# Designing a minibinder for FliS

The target is the flagellar secretion chaperone FliS from Arsenophonus.

Target sequence: MNSSTVETMYAQVDIESQILNASPYQLVQILYKEALSALKRAVIFVEQNNIQQKNNAISKAIAIIGEGLNGGIDREKGGEIGENMALLYDYMIRELLHASLHNDVDRIQHVIKLLTDSAQTWAQLNDPARKSNEQ

Starting binder sequence: MSDDDEDEFEEFMRDFFALQLAEVRVRHGPDPDARARARRELDDLLDRLLRRYGGRNPDAVAALRRFARRLDR

Predicted complex (target, then binder):
């Protein structure tokens, strides 16, 4: 087992431990962070003319948004929250597909802005430590 | 998180996602009149949400004010 494989194995174990111990709301926060990380890397890869890594990073973000964020919320009970969220995430995926085809950094940045706003709001309203400190 | 806290969180996140969708409609309005109407609808929604959560949920108000500041940039 080479050192790169060992480092990957350790990183994977850490992420899995966080997921297993996380509340449903904390899982969404982790997914926001991962999607944002991928999109920020995609911007850098566009600037470097690294098309393969740009495509890989955008594809990762699309999977997180469509399968993780959209698929991880119970639509049967979510009703109204699920509808608005699905519309927003569908919009983000369409923008990212366009950005991947055309190397459109402005569209990537817009999705980053929307996800950043969602992630900050989710963390602020969902963090038990912050709620306790506020009172 | 209690059931009441979960309901309030879900209520606000539903409203916040609606606010983000309203912002998207401003960006993609087909002409200047449509974009202006969409911006008035966004501003009206933001004002209603600030009133709805004012005095009830300071975290929600803070999130709405942060959103408003980003619109002005």

All structures and outcomes here are computed predictions, with no experiment behind them.

## The ends of the binder's first helix and nearby positions

What happens when the binder changes from R to K at position 27?

Prediction: The mutation is expected to make little difference. Binder R27 rests against target H110 and hydrogen-bonds to it. Lysine keeps the contact without the bond, which suggests the bond is dispensable, though binder D59 also gains a salt bridge to target R130. The starting design remains the running best.

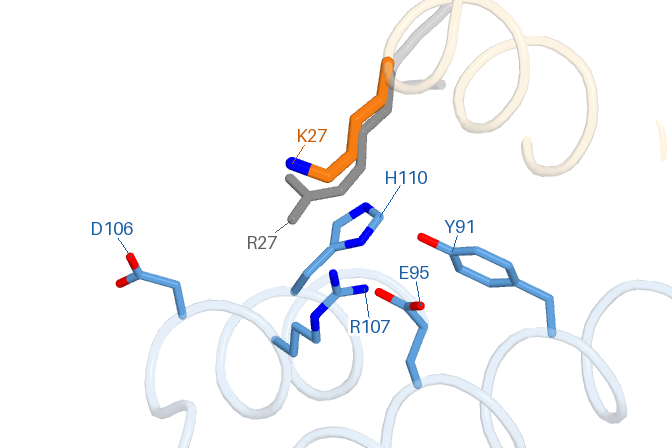
R to K at position 27, with the old side chain gray, the new one orange, and target residues including E95 and H110 blue. Each close-up shows one of several predicted models, with close polar atoms joined by dashes; the description keeps to bonds found in a majority of the models.

How does the binder take F to L at position 9 with F to Y at position 12?

Prediction: The pair is expected to hurt badly and is dropped. Binder F9 nestles among target Y25, W122, L125 and N126, while binder F12 covers target T121 and L125. The mutant cannot be placed reliably. Leucine may underfill this largely nonpolar patch, or tyrosine's hydroxyl may fit it poorly.

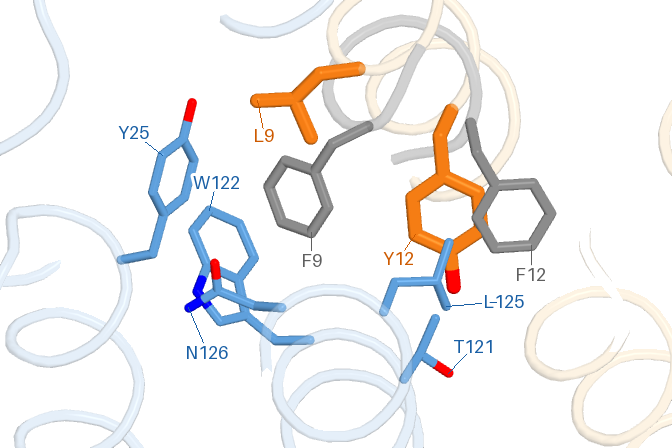
F to L at position 9 and F to Y at position 12, overlaid on the earlier pose near target W122 and L125.

What about M to N at position 1 with N to W at position 57?

Prediction: These loop mutations are predicted to be harmless, but bring no gain and are not kept. Binder position 1 loses a faint contact with target N126, while tryptophan lies against target L125, which binder N57 only grazes.

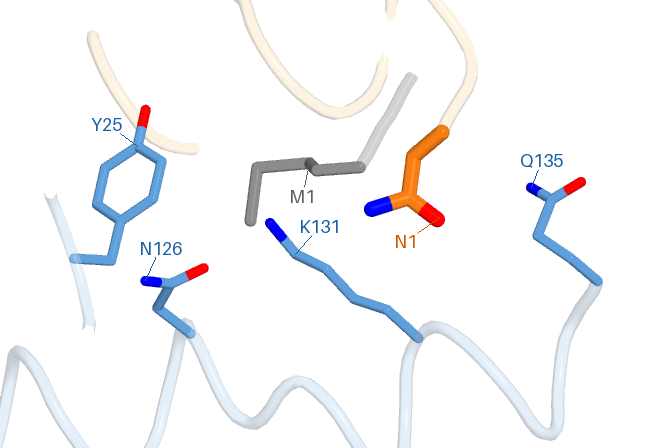
M to N at position 1, near target N126 and K131.

Does R to V at position 27, combined with R to N at position 70, matter?

Prediction: Little change is expected, so the running best stands. Valine still touches target H110, without a hydrogen bond. On helix 3, binder position 70 trades a salt bridge to target D117 and a hydrogen bond to target Q120 for a hydrogen bond to D117. Neither arginine appears essential.

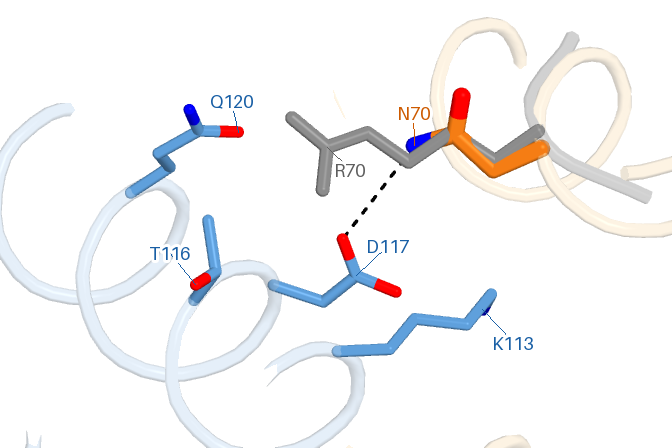
R to N at position 70, near target D117 and Q120.

## Along the face of helix 1

What does V to A at position 24 do?

Prediction: It is predicted to be harmful, and valine stays. Both side chains touch target Y91, but alanine offers the ring less nonpolar surface, which may explain the loss. New hydrogen bonds from binder H28 to target E95 and binder D59 to target Q124 do not make up for it.

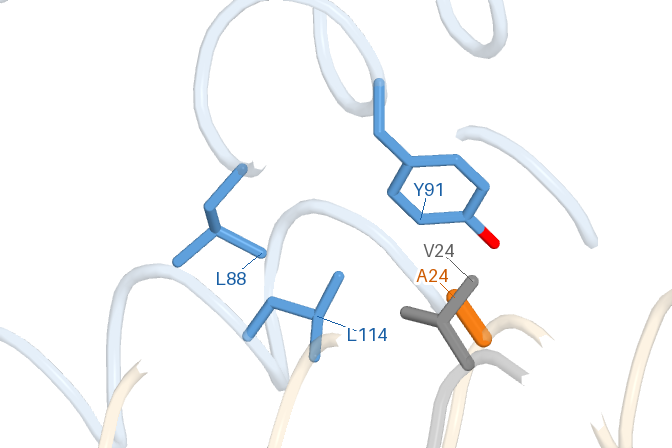
V to A at position 24, near target L88, Y91 and L114.

How does L to H at position 21 fare?

Prediction: This mutation is expected to hurt a great deal and is discarded. Binder L21 sits against target N84, L87 and L88, whereas the mutant has no dependable binding arrangement. A polar ring is probably a poor partner for the target's leucines.

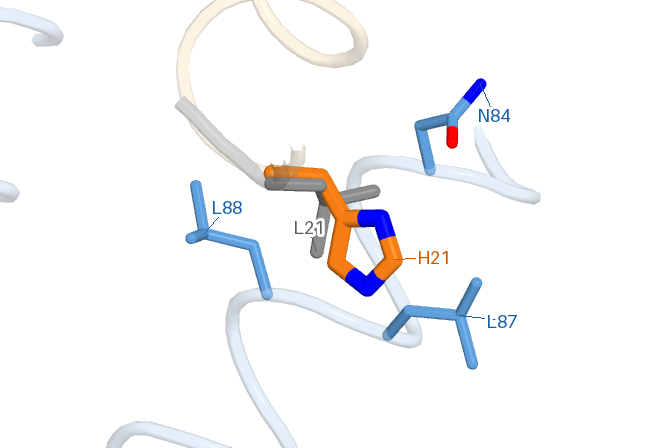
L to H at position 21, near target N84, L87 and L88.

What follows from E to M at position 6 with M to Y at position 13?

Prediction: The combination is predicted to be very harmful, leaving the running best unchanged. Binder E6 only brushes target Y25, but binder M13 fits against target T121 and W122. The mutant's placement is uncertain. Replacing flexible methionine with a bulky ring is the likelier cause, though neither mutation is tested alone.

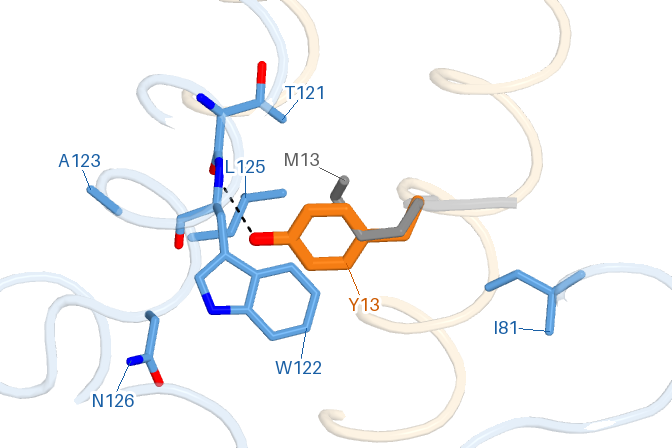
M to Y at position 13, near target T121 and W122.

And V to S at position 24 with R to K at position 27?

Prediction: Together they are expected to hurt, so neither is kept. Serine still meets target Y91, and lysine meets target H110 without arginine's hydrogen bond. Since the lysine alone is harmless, the result points to serine. As with alanine, a smaller side chain seems to cover Y91 less well.

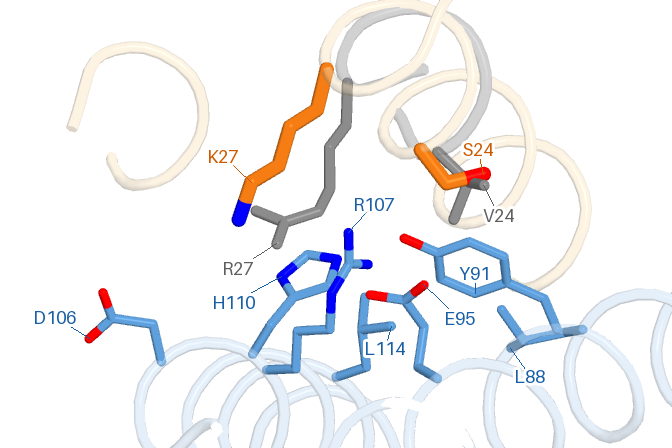
V to S at position 24 and R to K at position 27, near target Y91 and H110.

## Around target L88, D117 and L125

What comes of Q to S at position 20 with R to E at position 66?

Prediction: This pair is predicted to be severely harmful and is dropped. Binder Q20 touches target L88 and hydrogen-bonds to target S118 and the backbone of L114, while binder R66 bonds to target Q124. No convincing arrangement emerges for the mutant. Serine may be too short to reach glutamine's partners, and the charge reversal could also contribute.

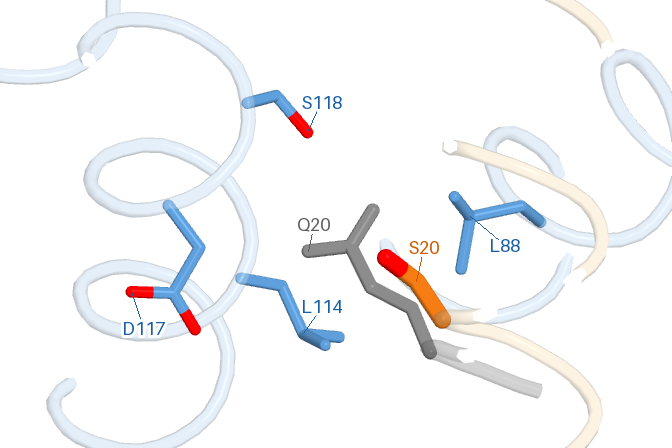
Q to S at position 20, near target L88, L114 and S118.

How does a charge reversal, R to D at position 70, play out?

Prediction: It is predicted to be harmless, though it does not displace the running best. The binder loses its links from this position to target D117 and Q120, and now puts a negative charge beside D117. A new hydrogen bond from binder R66 to target T121 may compensate, or the salt bridge may simply be worth little.

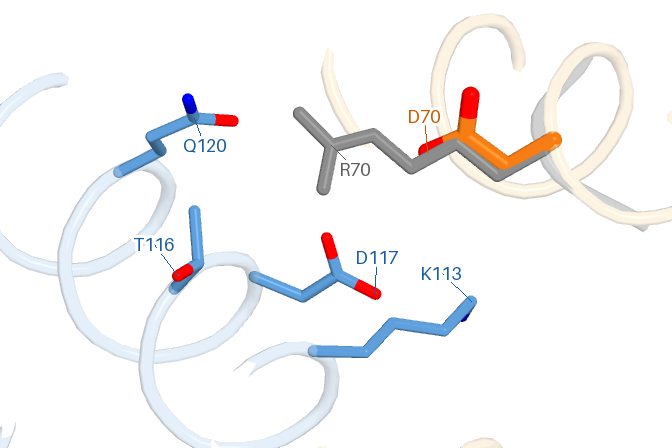
R to D at position 70, near target K113, D117 and Q120.

What is the effect of F to N at position 17?

Prediction: Asparagine is expected to hurt, so phenylalanine stays. Binder F17 spans target N84, M85 and L88. The replacement loses N84 and presents a small polar amide to the greasy M85 and L88, probably a poorer match. Binder R14 also loses contact with target E80.

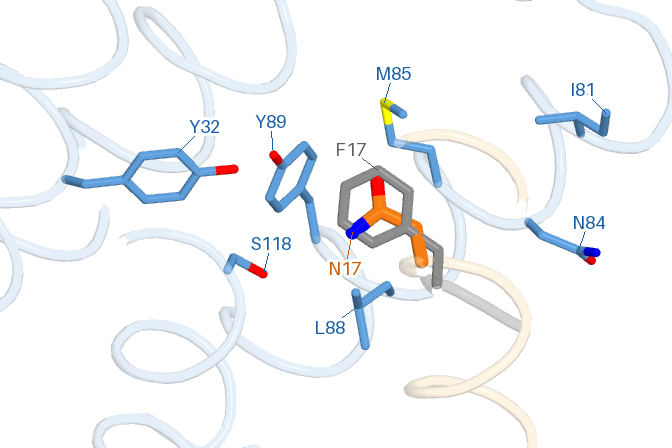
F to N at position 17, near target N84, M85 and L88.

Where does F to I at position 9 with A to G at position 18 lead?

Prediction: The pair is expected to be neutral and is not carried forward. Of binder F9's partners, isoleucine retains only target L125, while glycine skims target N84 as alanine does. New contacts, including binder M13 with target L125 and binder M1 with target K131, may offset the loss. Position 9 apparently can do without a ring.

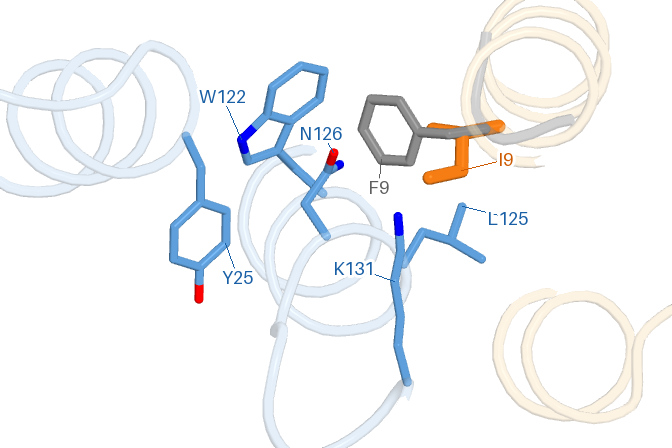
F to I at position 9, near target W122, L125 and N126.

What if helix 3 takes F to L at position 67 and R to K at position 70?

Prediction: These mutations are predicted to be harmful and are set aside. Lysine keeps the salt bridge to target D117 but loses the bond to target Q120. Binder F67 has no consistent target contact, and leucine hardly reaches D117. Given the tolerance at position 70, one possibility is that F67 supports the binder's own fold, though no mutant isolates it.

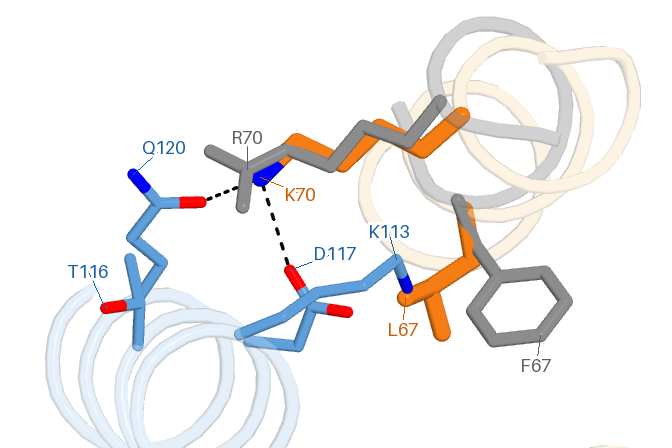
F to L at position 67 and R to K at position 70, near target D117 and Q120.

How does the binder respond to Q to Y at position 20?

Prediction: Tyrosine is expected to hurt greatly, and glutamine stays. The mutant has no trustworthy placement on the target. A large ring probably cannot fit where glutamine's slender amide bonds to target S118 and the L114 backbone. Here the damage traces to position 20 alone.

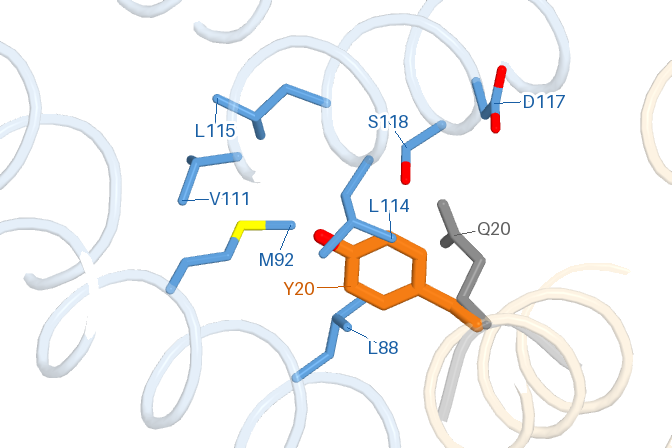
Q to Y at position 20, overlaid on the earlier pose near target L88, L114 and S118.

## The neighborhood of target Y91

What does H to D at position 28 bring?

Prediction: It is expected to help a great deal, and this mutant becomes the running best. Aspartate, like histidine, touches target Y91 and hydrogen-bonds to it. Binder V24 gains contact with target L114, while binder D59 stops resting against target Q124. These shifts do not readily explain so large a gain, especially as aspartate sits near the negative target E95.

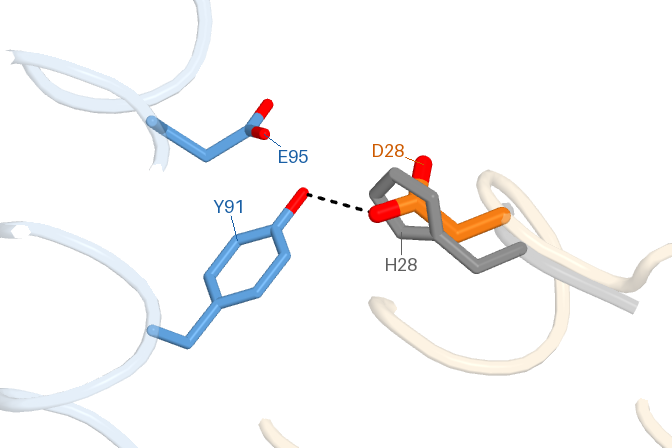
H to D at position 28, near target Y91 and E95.

With binder D28 in place, what about L to Y at position 21 and R to V at position 27?

Prediction: The combination is predicted to be highly harmful and is dropped. Tyrosine keeps target L87 but loses N84 and L88, and valine scarcely reaches target H110. Binder R14 also loses its backbone bond to target N84. Since an earlier mutant tolerates this valine, position 21 is the stronger suspect.

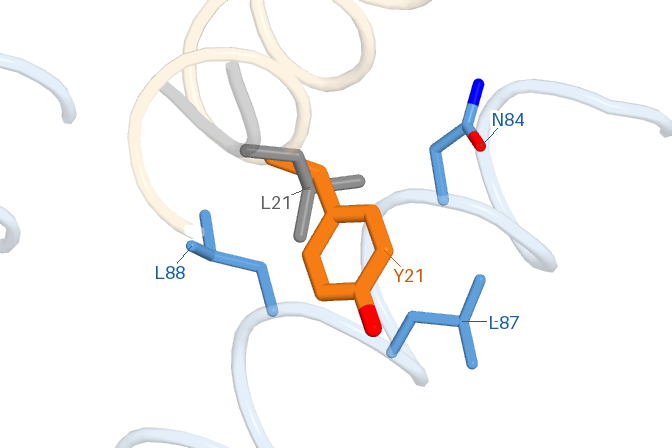
L to Y at position 21, near target N84, L87 and L88.

Does R to H at position 27 change anything?

Prediction: Histidine is expected to neither help nor hurt, so arginine stays. Contact with target H110 survives without the hydrogen bond, just as with lysine, again suggesting that this bond adds little.

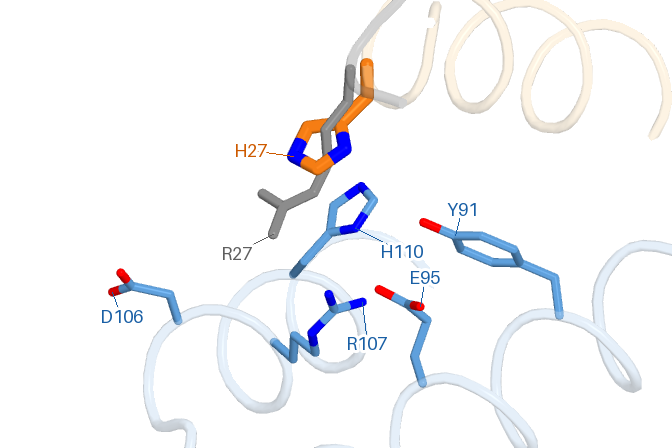
R to H at position 27, near target E95 and H110.

## Around target T121 and W122

How do D to E at position 59 and A to H at position 63 fare together?

Prediction: They are expected to hurt and are not kept. Binder position 59 swaps contact with target L125 for a salt bridge to target R130. Histidine presses against target Q120 and T121 and hydrogen-bonds to T121, which alanine only grazes. Meanwhile, binder F17 loses target I81, and binder R70 loses its bond to Q120 and sits near the positive target K113. The new contacts may come at the expense of the surrounding fit.

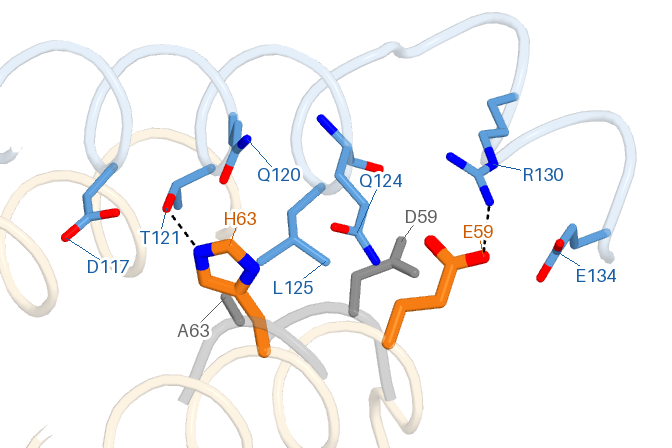
D to E at position 59 and A to H at position 63, near target Q120, T121 and R130.

What happens with E to Y at position 10 and R to S at position 14?

Prediction: The pair is predicted to be helpful, and both join the running best. Binder E10 only skirts target G79, E80 and I81, whereas tyrosine lies against target K77, M85 and W122. Serine keeps arginine's backbone bond to target N84, adds hydrogen bonds to N84 and the target I81 backbone, and touches I81. Binder D7 also gains a salt bridge to target K77, and binder M13 reaches target M85. Better nonpolar coverage and closer polar contacts could both contribute, so the credit cannot be divided.

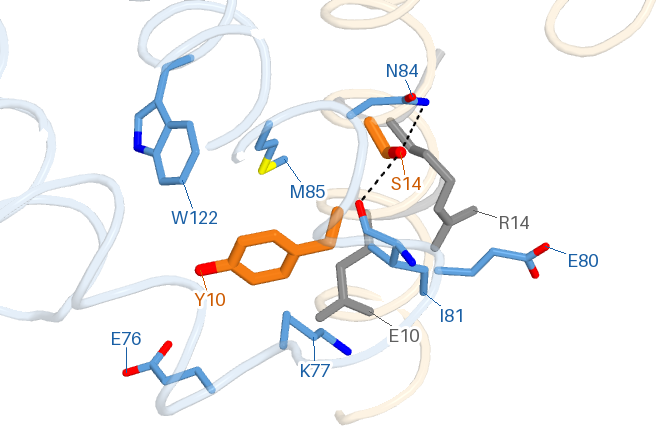
E to Y at position 10 and R to S at position 14, near target K77, I81, N84, M85 and W122.

## The whole interface

The overall best design carries H to D at position 28, E to Y at position 10 and R to S at position 14. Its interface is confidently modelled and predicted to be far better than the starting one.

Final binder sequence: MSDDDEDEFYEFMSDFFALQLAEVRVRDGPDPDARARARRELDDLLDRLLRRYGGRNPDAVAALRRFARRLDR

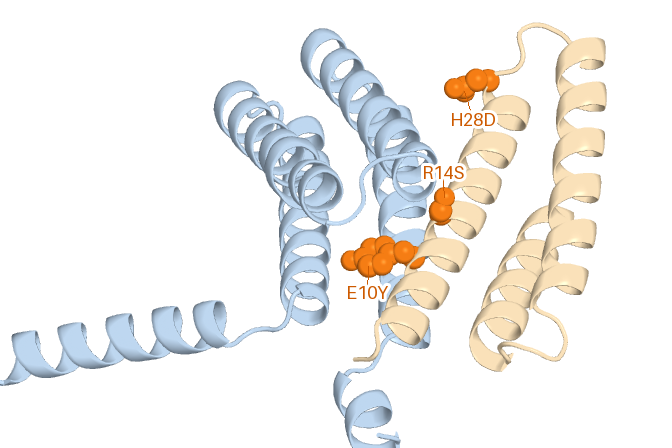
The final complex, with the target pale blue, the binder pale orange, and side chains that differ from the start as orange spheres.

The predictions favor a binder whose first helix lays a nonpolar stripe along FliS. Binder F17 and L21 cover the patch around target L88, and binder V24 meets target Y91 and L114. Binder F12 and M13, against target T121 and its neighbors, also seem worth preserving, though that evidence comes from paired mutations.

The favored polar residues are binder Q20, whose amide reaches target S118 and the L114 backbone, and binder D28 beside target Y91. Toward the other end of the helix, the predictions prefer an aromatic tyrosine at position 10 together with a small, hydrogen-bonding serine at position 14. Binder positions 27 and 70 accept varied side chains, and extra salt bridges do not reliably improve a design.

The changes to avoid, on these predictions, are shrinking binder V24, making F17 small and polar, putting a polar ring in place of L21, and replacing Q20 with something much bulkier or, less certainly, much shorter.